Designing a minibinder against Immunity protein 50

The target is Immunity protein 50 from Myroides odoratus, or possibly one domain of it.

Target sequence: MMNILDIVDNSTFLNKIYPDGLVHFSLGNFVLTQDRITMVLHEETEPAIRVEKWSEWGKDYNIVAIELLGTVIHKATINNWQNNKESVSFEQDIFVQDDQLNIQFKGVDWHIEFALSTLVFQRCSTYLKS

Starting binder, 88 residues: MSEDDKPKLIRKIVREDDDRGLKVFVYVIEYKDDDGNLYYVLHVVFIFSDDDEPDDNDMELREVRLPYSAESLKKIDDIVDELIKEVR

In silico complex, binder last:
Amino acid sequence: MMNILDIVDNSTFLNKIYPDGLVHFSLGNFVLTQDRITMVLHEETEPAIRVEKWSEWGKDYNIVAIELLGTVIHKATINNWQNNKESVSFEQDIFVQDDQLNIQFKGVDWHIEFALSTLVFQRCSTYLKS
Amino acid sequence: MSEDDKPKLIRKIVREDDDRGLKVFVYVIEYKDDDGNLYYVLHVVFIFSDDDEPDDNDMELREVRLPYSAESLKKIDDIVDELIKEVR
């Protein structure tokens, strides 16, 4: 089973802070345009290294929001998006087939599927969730 | 829409210019229009990073459409070189 960081271009920084991949995240805002998707994932795991400008894990932030850009959408299926409720407890199925990146997330009474040509890391932001 | 009508990624190019903090990802994709005519699009992602802020990249996107021909494929590297020279 592939981790989502395995299919992300420009992932050097992400691999440093999460050398075991993204394991414990919820789905943030997804924005679709005609040919592109911005995916924000909210990782709830302490980074493996200290990032000076983020200050202290657990005190100043406990979420790393990771913004990814996906281009050329070959398939997008969204069922009951409103039911994901920032859950970190859902099934992930990440695989490459026919040179397409396949991303499937499935929880109780919701699921989403995307087939993309590319997925690229743009930026992180941090915040403190109560 | 059949599998033969879906866009196809045919080439991926990665370039770097460390002096400018620039990484470039180029995705060469073959499309078929509504009339069944093929063409190429270069989807170019310019990523500008500062060594001090690897978590926050500035990004610029470009698209270059090319006719479906062997001549177009031969031009891709030169087109990418020119785009890199002209960005910022």
């Amino acid at each position: 089973m592939m981790n989502i960081l395995d299919i992300v271009d420009n992932s050097t920084f992400l691999n440093k802070i999460y050398p075991d991949g993204l394991v414990h995240f919820s789905l943030g805002n997804f924005v679709l345009t005609q040919d592109r998707i911005t995916m924000v994932l909210h990782e709830e795991t302490e980074p493996a290294i200290r990032v000076e400008k983020w200050s202290e894990w657990g005190k100043d932030y406990n979420i790393v929001a990771i913004e990814l850009l996906g281009t050329v959408i070959h398939k997008a299926t969204i069922n009951n998006w409103q039911n994901n409720k920032e859950s970190v407890s859902f099934e992930q199925d990440i695989f490459v087939q026919d040179d397409q990146l396949n991303i499937q997330f499935k929880g109780v009474d919701w699921h989403i599927e995307f087939a993309l040509s590319t997925l690229v890391f743009q930026r992180c932001s941090t915040y403190l969730k109560s | 829409m059949s599998e033969d009508d879906k866009p196809k990624l045919i080439r991926k190019i990665v370039r770097e210019d460390d002096d400018r903090g620039l990484k470039v990802f180029v995705y060469v994709i073959e499309y078929k229009d509504d009339d069944g005519n093929l063409y190429y699009v270069l989807h170019v992602v310019f990523i500008f990073s500062d060594d001090d802020e690897p978590d926050d990249n500035d990004m610029e996107l470009r698209e270059v459409r090319l006719p479906y021909s062997a001549e177009s494929l031969k031009k891709i590297d030169d087109i990418v070189d020119e785009l890199i020279k002209e960005v910022r």

The site is mostly strand, including target R36, L69, T71, V72, H74 and S117 to C124, with helical F13, K53 and W54 and loop residues such as D9 and N10. All structures and outcomes here are computed, with no measured affinity behind them. Every mutation is in the binder, and each candidate is made from, and compared with, the best design so far.

1. Problem: What do L9K, F25Y and M59L do to the starting design? Solution: The candidate ranks higher, and all three carry forward. On the first strand, L9 only grazed target D99 and S117, whereas K9 rests against D99 and hydrogen-bonds to the S117 backbone. Binder Y25 keeps the ring contact with target D9 and N10 and adds a hydrogen bond to the N10 backbone. Binder L59, like methionine, lies against target L69 and Q122. The new bonds may explain the gain.

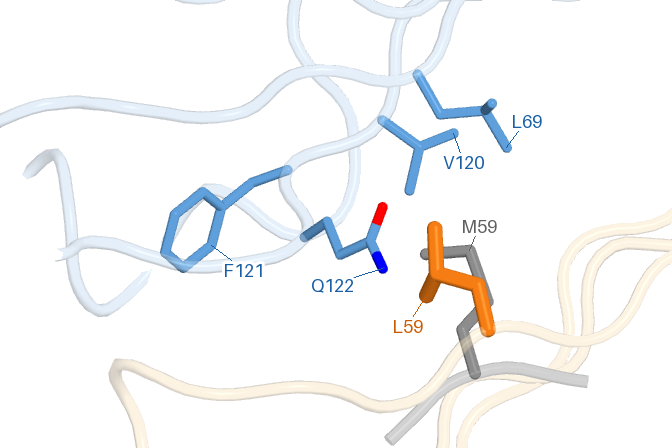
M59L beside target L69, V120, F121 and Q122, with the old side chain gray, the new one orange and target residues blue. Throughout, dashed lines are the polar contacts of just the one model drawn; the discussion ignores those that don't recur across predictions.

2. Problem: How does a candidate with I47S, P54V and N57S fare? Solution: It ranks lower. Binder S47 hydrogen-bonds to target N10 but gives up isoleucine's packing against N10 and V120. In the loop, V54 only brushes target F13, where proline sat snugly. Binder S57 keeps the backbone bonds but loses asparagine's additional hold on target Q122, and binder D55 lets go of target W54. A looser loop is a plausible cause.

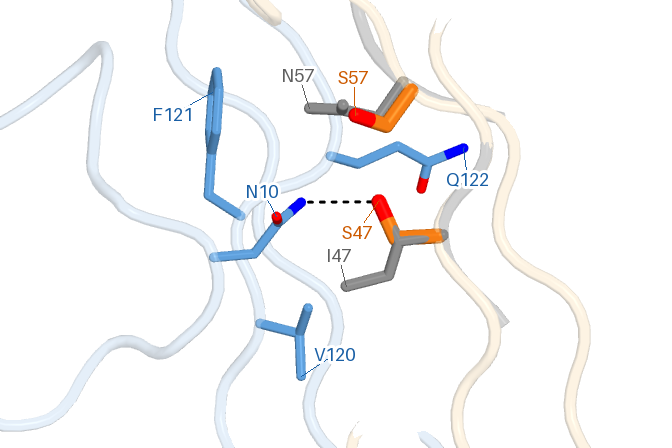
N57S and I47S with target N10, V120, F121 and Q122.

3. Problem: What follows from K12H, H43R and D55I? Solution: The calculation strongly disfavors them. Binder H12 loses lysine's salt bridge to target D9. Binder R43 gains a salt bridge to target D35 and a hydrogen bond to T71, but brings positive charge near R36. In the loop, I55 still touches target F13 and W54, yet cannot reproduce aspartate's salt bridge to K53 or hydrogen bond to W54. The lost charge pairs probably outweigh the gains.

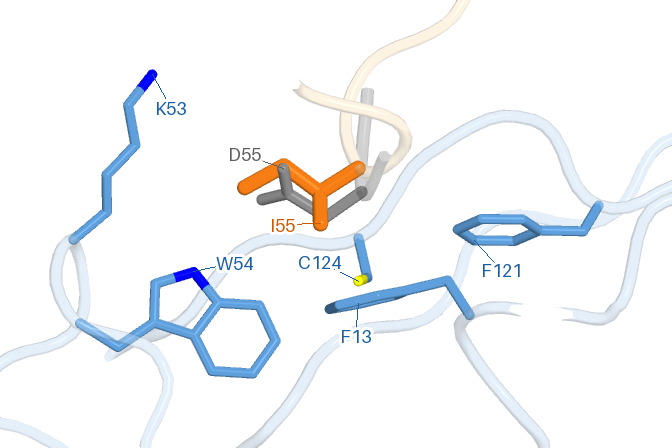
D55I among target F13, K53, W54, F121 and C124.

4. Problem: Where do P7V, D55S and L61N place the design? Solution: It ranks lower. Binder V7 meets target H74 as proline did. Binder S55 replaces the salt bridge to target K53 with a hydrogen bond and no longer reaches W54. On the fourth strand, N61 keeps leucine's contact with target R36 but loses L69. Either loss could matter.

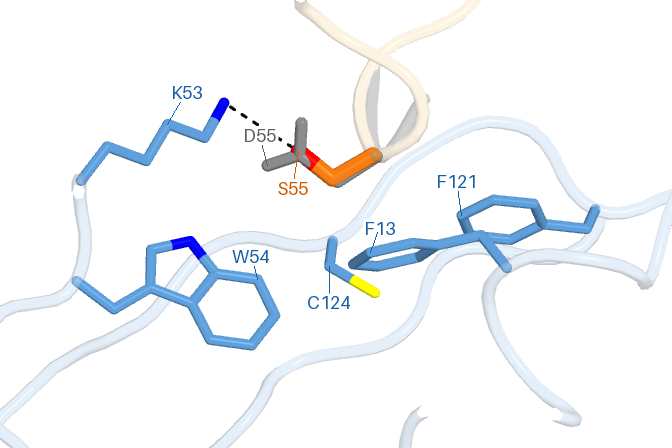
D55S with target F13, K53, W54, F121 and C124.

5. Problem: What happens when the loop takes D55N, D56Y and N57D? Solution: The candidate ranks far lower. Binder N55 resembles aspartate in shape and adds a bond to the target C124 backbone, but only hydrogen-bonds to K53 and loses the bond to W54. Binder Y56 lies against target R123 without the former salt bridge. Binder D57 gains a bond to target N10 while losing the one to R123 and part of its hold on Q122. Charge placement in this loop seems to matter.

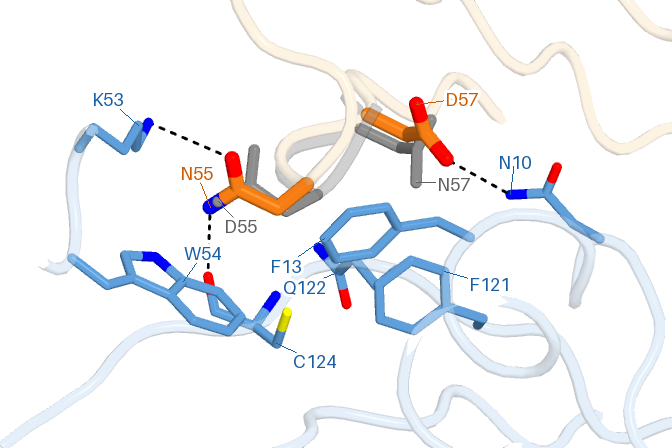
D55N and N57D with target N10, F13, K53, W54, F121, Q122 and C124.

6. Problem: How are Y31P, I47W and L61F judged? Solution: They are strongly disfavored. Binder P31 loses a faint contact with target V72, while W47 still meets target N10 and V120, and F61 still meets R36 and L69. Elsewhere, binder K9, Y25 and D55 lose hydrogen bonds to the target. The bulky rings may shift the binder, or proline, which lacks a backbone NH, may disturb its strand.

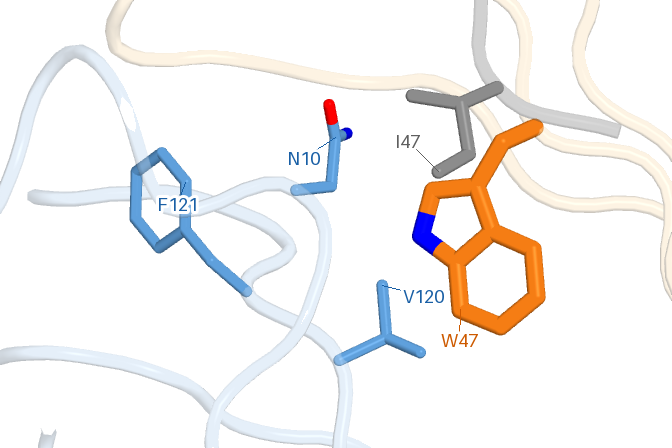
I47W near target N10, V120 and F121.

7. Problem: What is the effect of I47V, E53D and L61I? Solution: The calculation favors this candidate, which becomes the best design so far. Binder D53 forms a salt bridge with target K53, which glutamate had only skimmed. Binder V47 touches target N10 and V120 more lightly, and I61 keeps target R36 but loses L69. Meanwhile, binder H43 bonds to target T71, and binder V45 and L59 reach V120. The strands may be settling into a better fit.

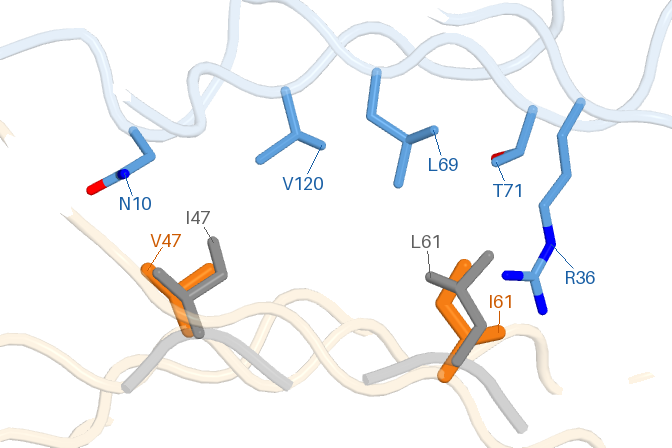
L61I and I47V with target N10, R36, L69, T71 and V120.

8. Problem: How do E3R, V47M and D53E compare? Solution: The candidate ranks lower. Binder R3 removes a like-charge approach to target D98 but finds no steady partner, and E53 keeps the salt bridge to target K53. Binder M47 makes fuller contact with target N10 and V120, yet binder H43 and D55 lose their bonds to target T71 and W54, and binder V45 leaves V120. The longer side chain may displace its neighbors.

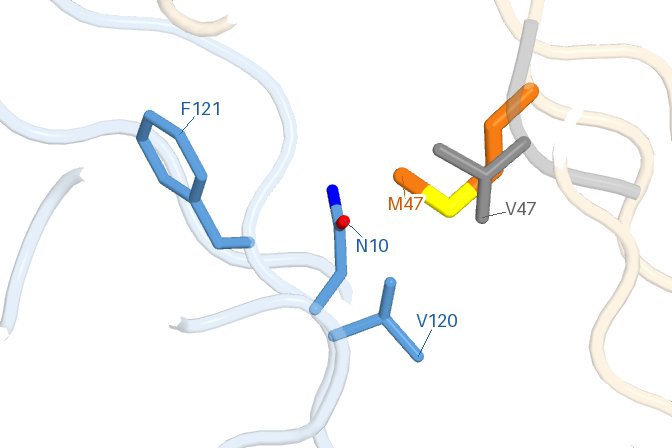
V47M beside target N10, V120 and F121.

9. Problem: What comes of K12R, D55A and L59Q? Solution: The design falls far down the ranking. Binder R12 preserves the salt bridge to target D9. Binder A55 keeps target F13 and the backbone bond to C124 but loses K53 and W54. Binder Q59 bonds to the target F121 backbone and loses V120. Removing the aspartate and putting an amide beside nonpolar residues are both likely costs.

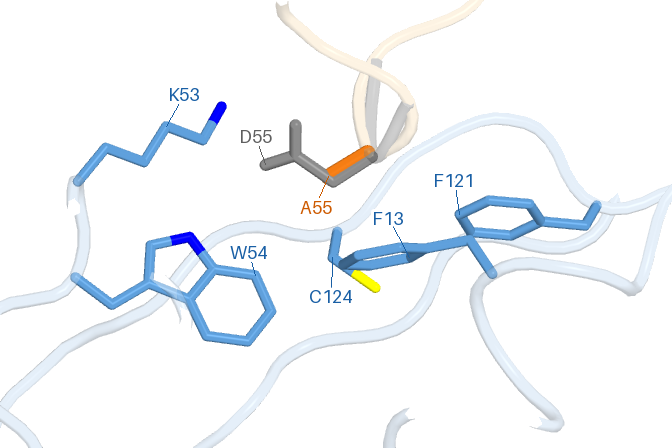
D55A with target F13, K53, W54, F121 and C124.

10. Problem: What do E3H, P7L and I61M change? Solution: The ranking is about the same, and they are not kept. Binder H3 removes the like charge near target D98, and L7 touches target H74 more lightly than proline did. Binder M61 extends from target R36 to L69 and T71, but binder H43 loses its T71 bond and binder L59 leaves target V120. Gains and losses may cancel.

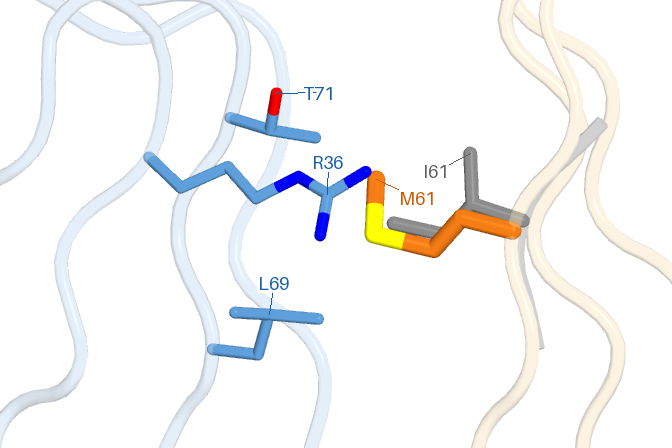
I61M against target R36, L69 and T71.

11. Problem: How does the design respond to G21N, V44T and D51P? Solution: It ranks higher, and these mutations are kept. Binder positions 21 and 44 lie in strands and 51 in a loop, and none has a steady target contact before or after. The contacts therefore do not explain the gain, though proline might stiffen the loop.

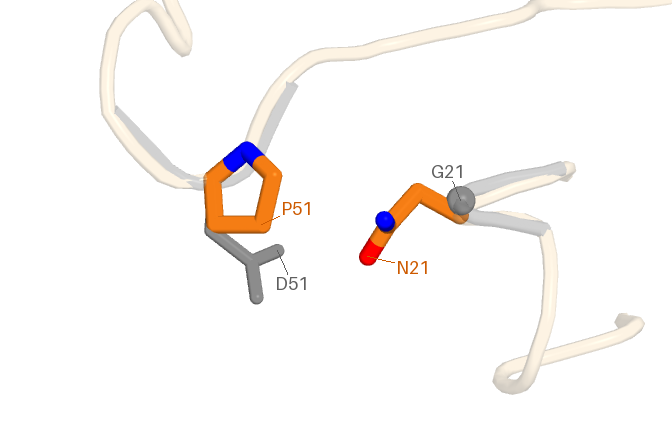
G21N and D51P, with no target residue close enough to be drawn.

12. Problem: What results from P7T, P54I and L59H? Solution: The candidate is strongly disfavored. Binder T7 trades packing against target H74 for a hydrogen bond, and I54 touches target F13 as proline did. Binder H59 bonds to target Q122 but loses V120, as does binder V45. Poorer nonpolar packing or a more flexible loop could be responsible.

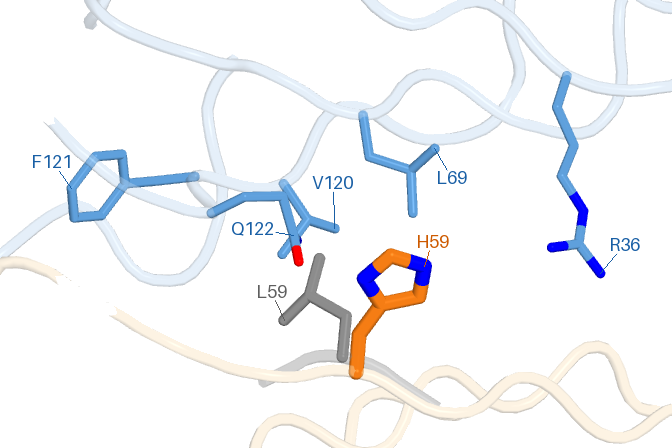
L59H with target R36, L69, V120, F121 and Q122.

13. Problem: How does the calculation treat V47I, N57E and L59R? Solution: It ranks them far lower. The binder cannot be placed reliably, so its new contacts are unknown. Previously, V47 touched target N10, N57 bonded to target Q122 and R123, and L59 covered target L69, V120 and Q122. Charged side chains may fit poorly at the latter two positions.

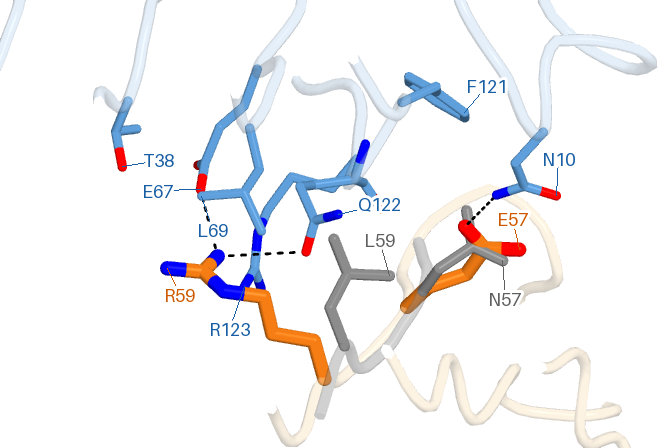
L59R and N57E with target N10, T38, E67, L69, F121, Q122 and R123.

14. Problem: Where does a candidate with Y25F, N37D and L59M land? Solution: It ranks lower. Binder F25 still lies against target D9 and N10 but, lacking the hydroxyl, loses the bond to the N10 backbone. Binder M59 keeps leucine's partners, and position 37 has no steady contact either way. The missing bond is the most visible explanation, although leucine's shape may also count.

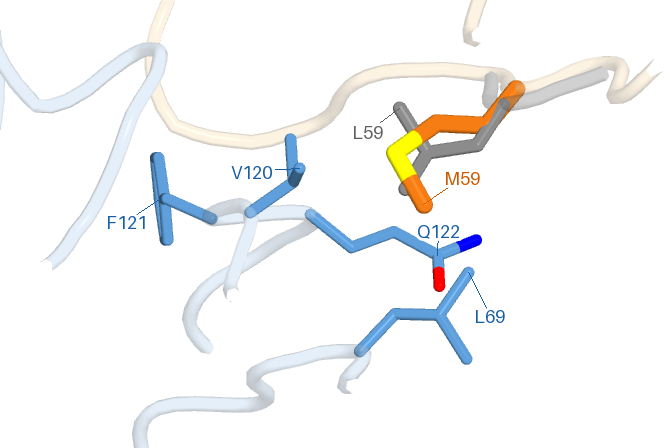
L59M beside target L69, V120, F121 and Q122.

15. Problem: What do I29T, P54V and I61Q bring? Solution: The calculation strongly disfavors the combination. Binder T29 loses isoleucine's contact with target V72, V54 stays against target F13, and Q61 moves from target R36 to L69. Binder K23 and Y27 gain hydrogen bonds, but binder P7 leaves target H74 and binder K9 loses its bond to target S117. More polar strands and the loss of the loop proline may together shift the fit.

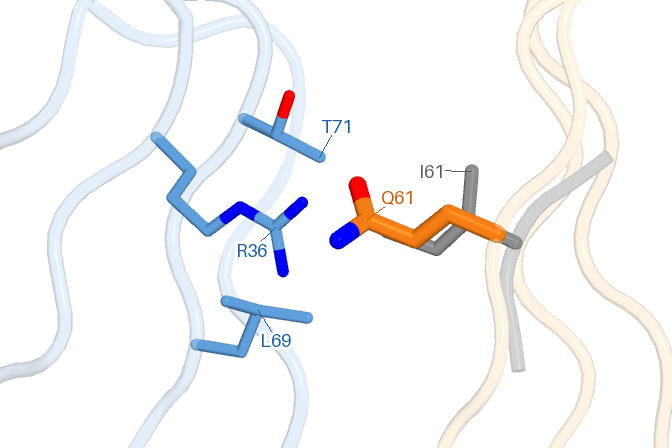
I61Q near target R36, L69 and T71.

16. Problem: What is the outcome of K6R, P7A and R11G? Solution: The candidate is favored and becomes the best design so far. Binder R6 loses a faint contact with target Q100, A7 only brushes target V72, H74 and Q100, and position 11 has no steady contact before or after. Nearby, binder D5 now bonds to target Q100 and binder K9 rests against target S117, although binder I29 leaves V72. The gain may come indirectly, through repositioning of the binder's N-terminal stretch.

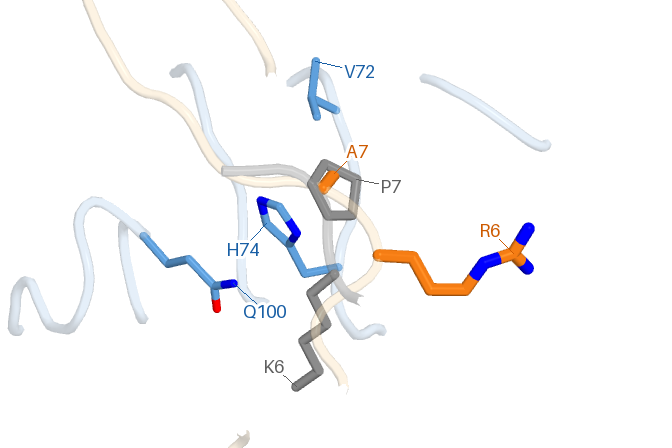
P7A and K6R with target V72, H74 and Q100.

17. Problem: How do I29K, L59M and I61S perform? Solution: They rank far lower. Binder K29 reaches target H74 where isoleucine grazed S117, M59 keeps leucine's partners, and S61 swaps light packing for a hydrogen bond to target R36. Binder D5 loses target Q100, and binder K9 loses D99 and the S117 bond. The new polar residues may unsettle the strands.

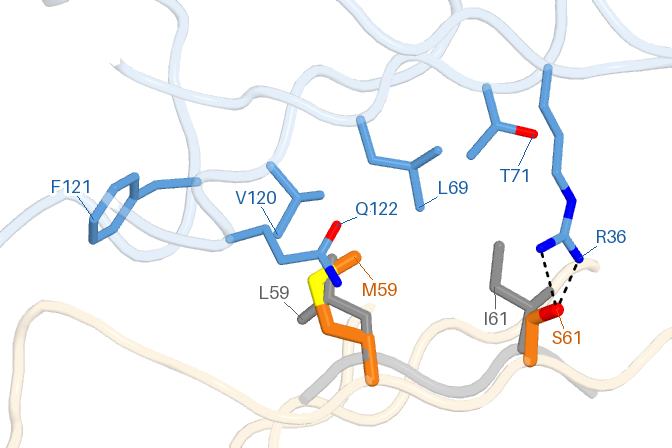
L59M and I61S with target R36, L69, T71, V120, F121 and Q122.

The overall best is candidate 16, which ranks far higher than the start and has a confidently predicted interface. It carries K6R, P7A, L9K, R11G, G21N, F25Y, V44T, I47V, D51P, E53D, M59L and L61I.

Final sequence: MSEDDRAKKIGKIVREDDDRNLKVYVYVIEYKDDDGNLYYVLHTVFVFSDPDDPDDNDLEIREVRLPYSAESLKKIDDIVDELIKEVR

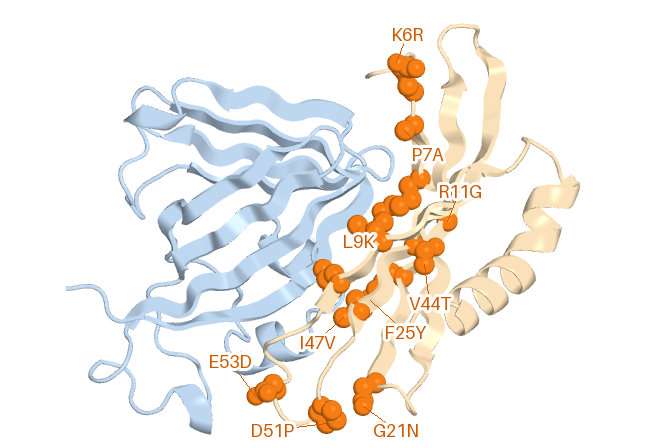
The final complex, with the target pale blue, the binder pale orange and side chains that differ from the start as orange spheres.

Because the mutations came in groups, the preferences at single positions are inferences. The predictions favor a binder loop with acidic D53 and D55 facing target K53, and D56 facing target R123. Binder D55 also bonds to target W54 and the C124 backbone, P54 rests on target F13, and N57 bonds to target Q122 and R123. Every candidate that replaces P54, D55, D56 or N57 ranks lower.

On the binder's strands, the predictions favor moderate nonpolar side chains: leucine at 59 against target L69, V120 and Q122, valine at 45 and 47, and isoleucine at 29 and 61. Polar contacts complete the modelled interface, with binder K12 and Y27 engaging target D9, Y25 the N10 backbone, K9 the S117 backbone, H43 target T71, and D5 target Q100. The calculation disfavors candidates that remove the loop's negative charges, enlarge position 47, or put polar side chains at 29, 47, 59 or 61, even when those side chains gain a hydrogen bond.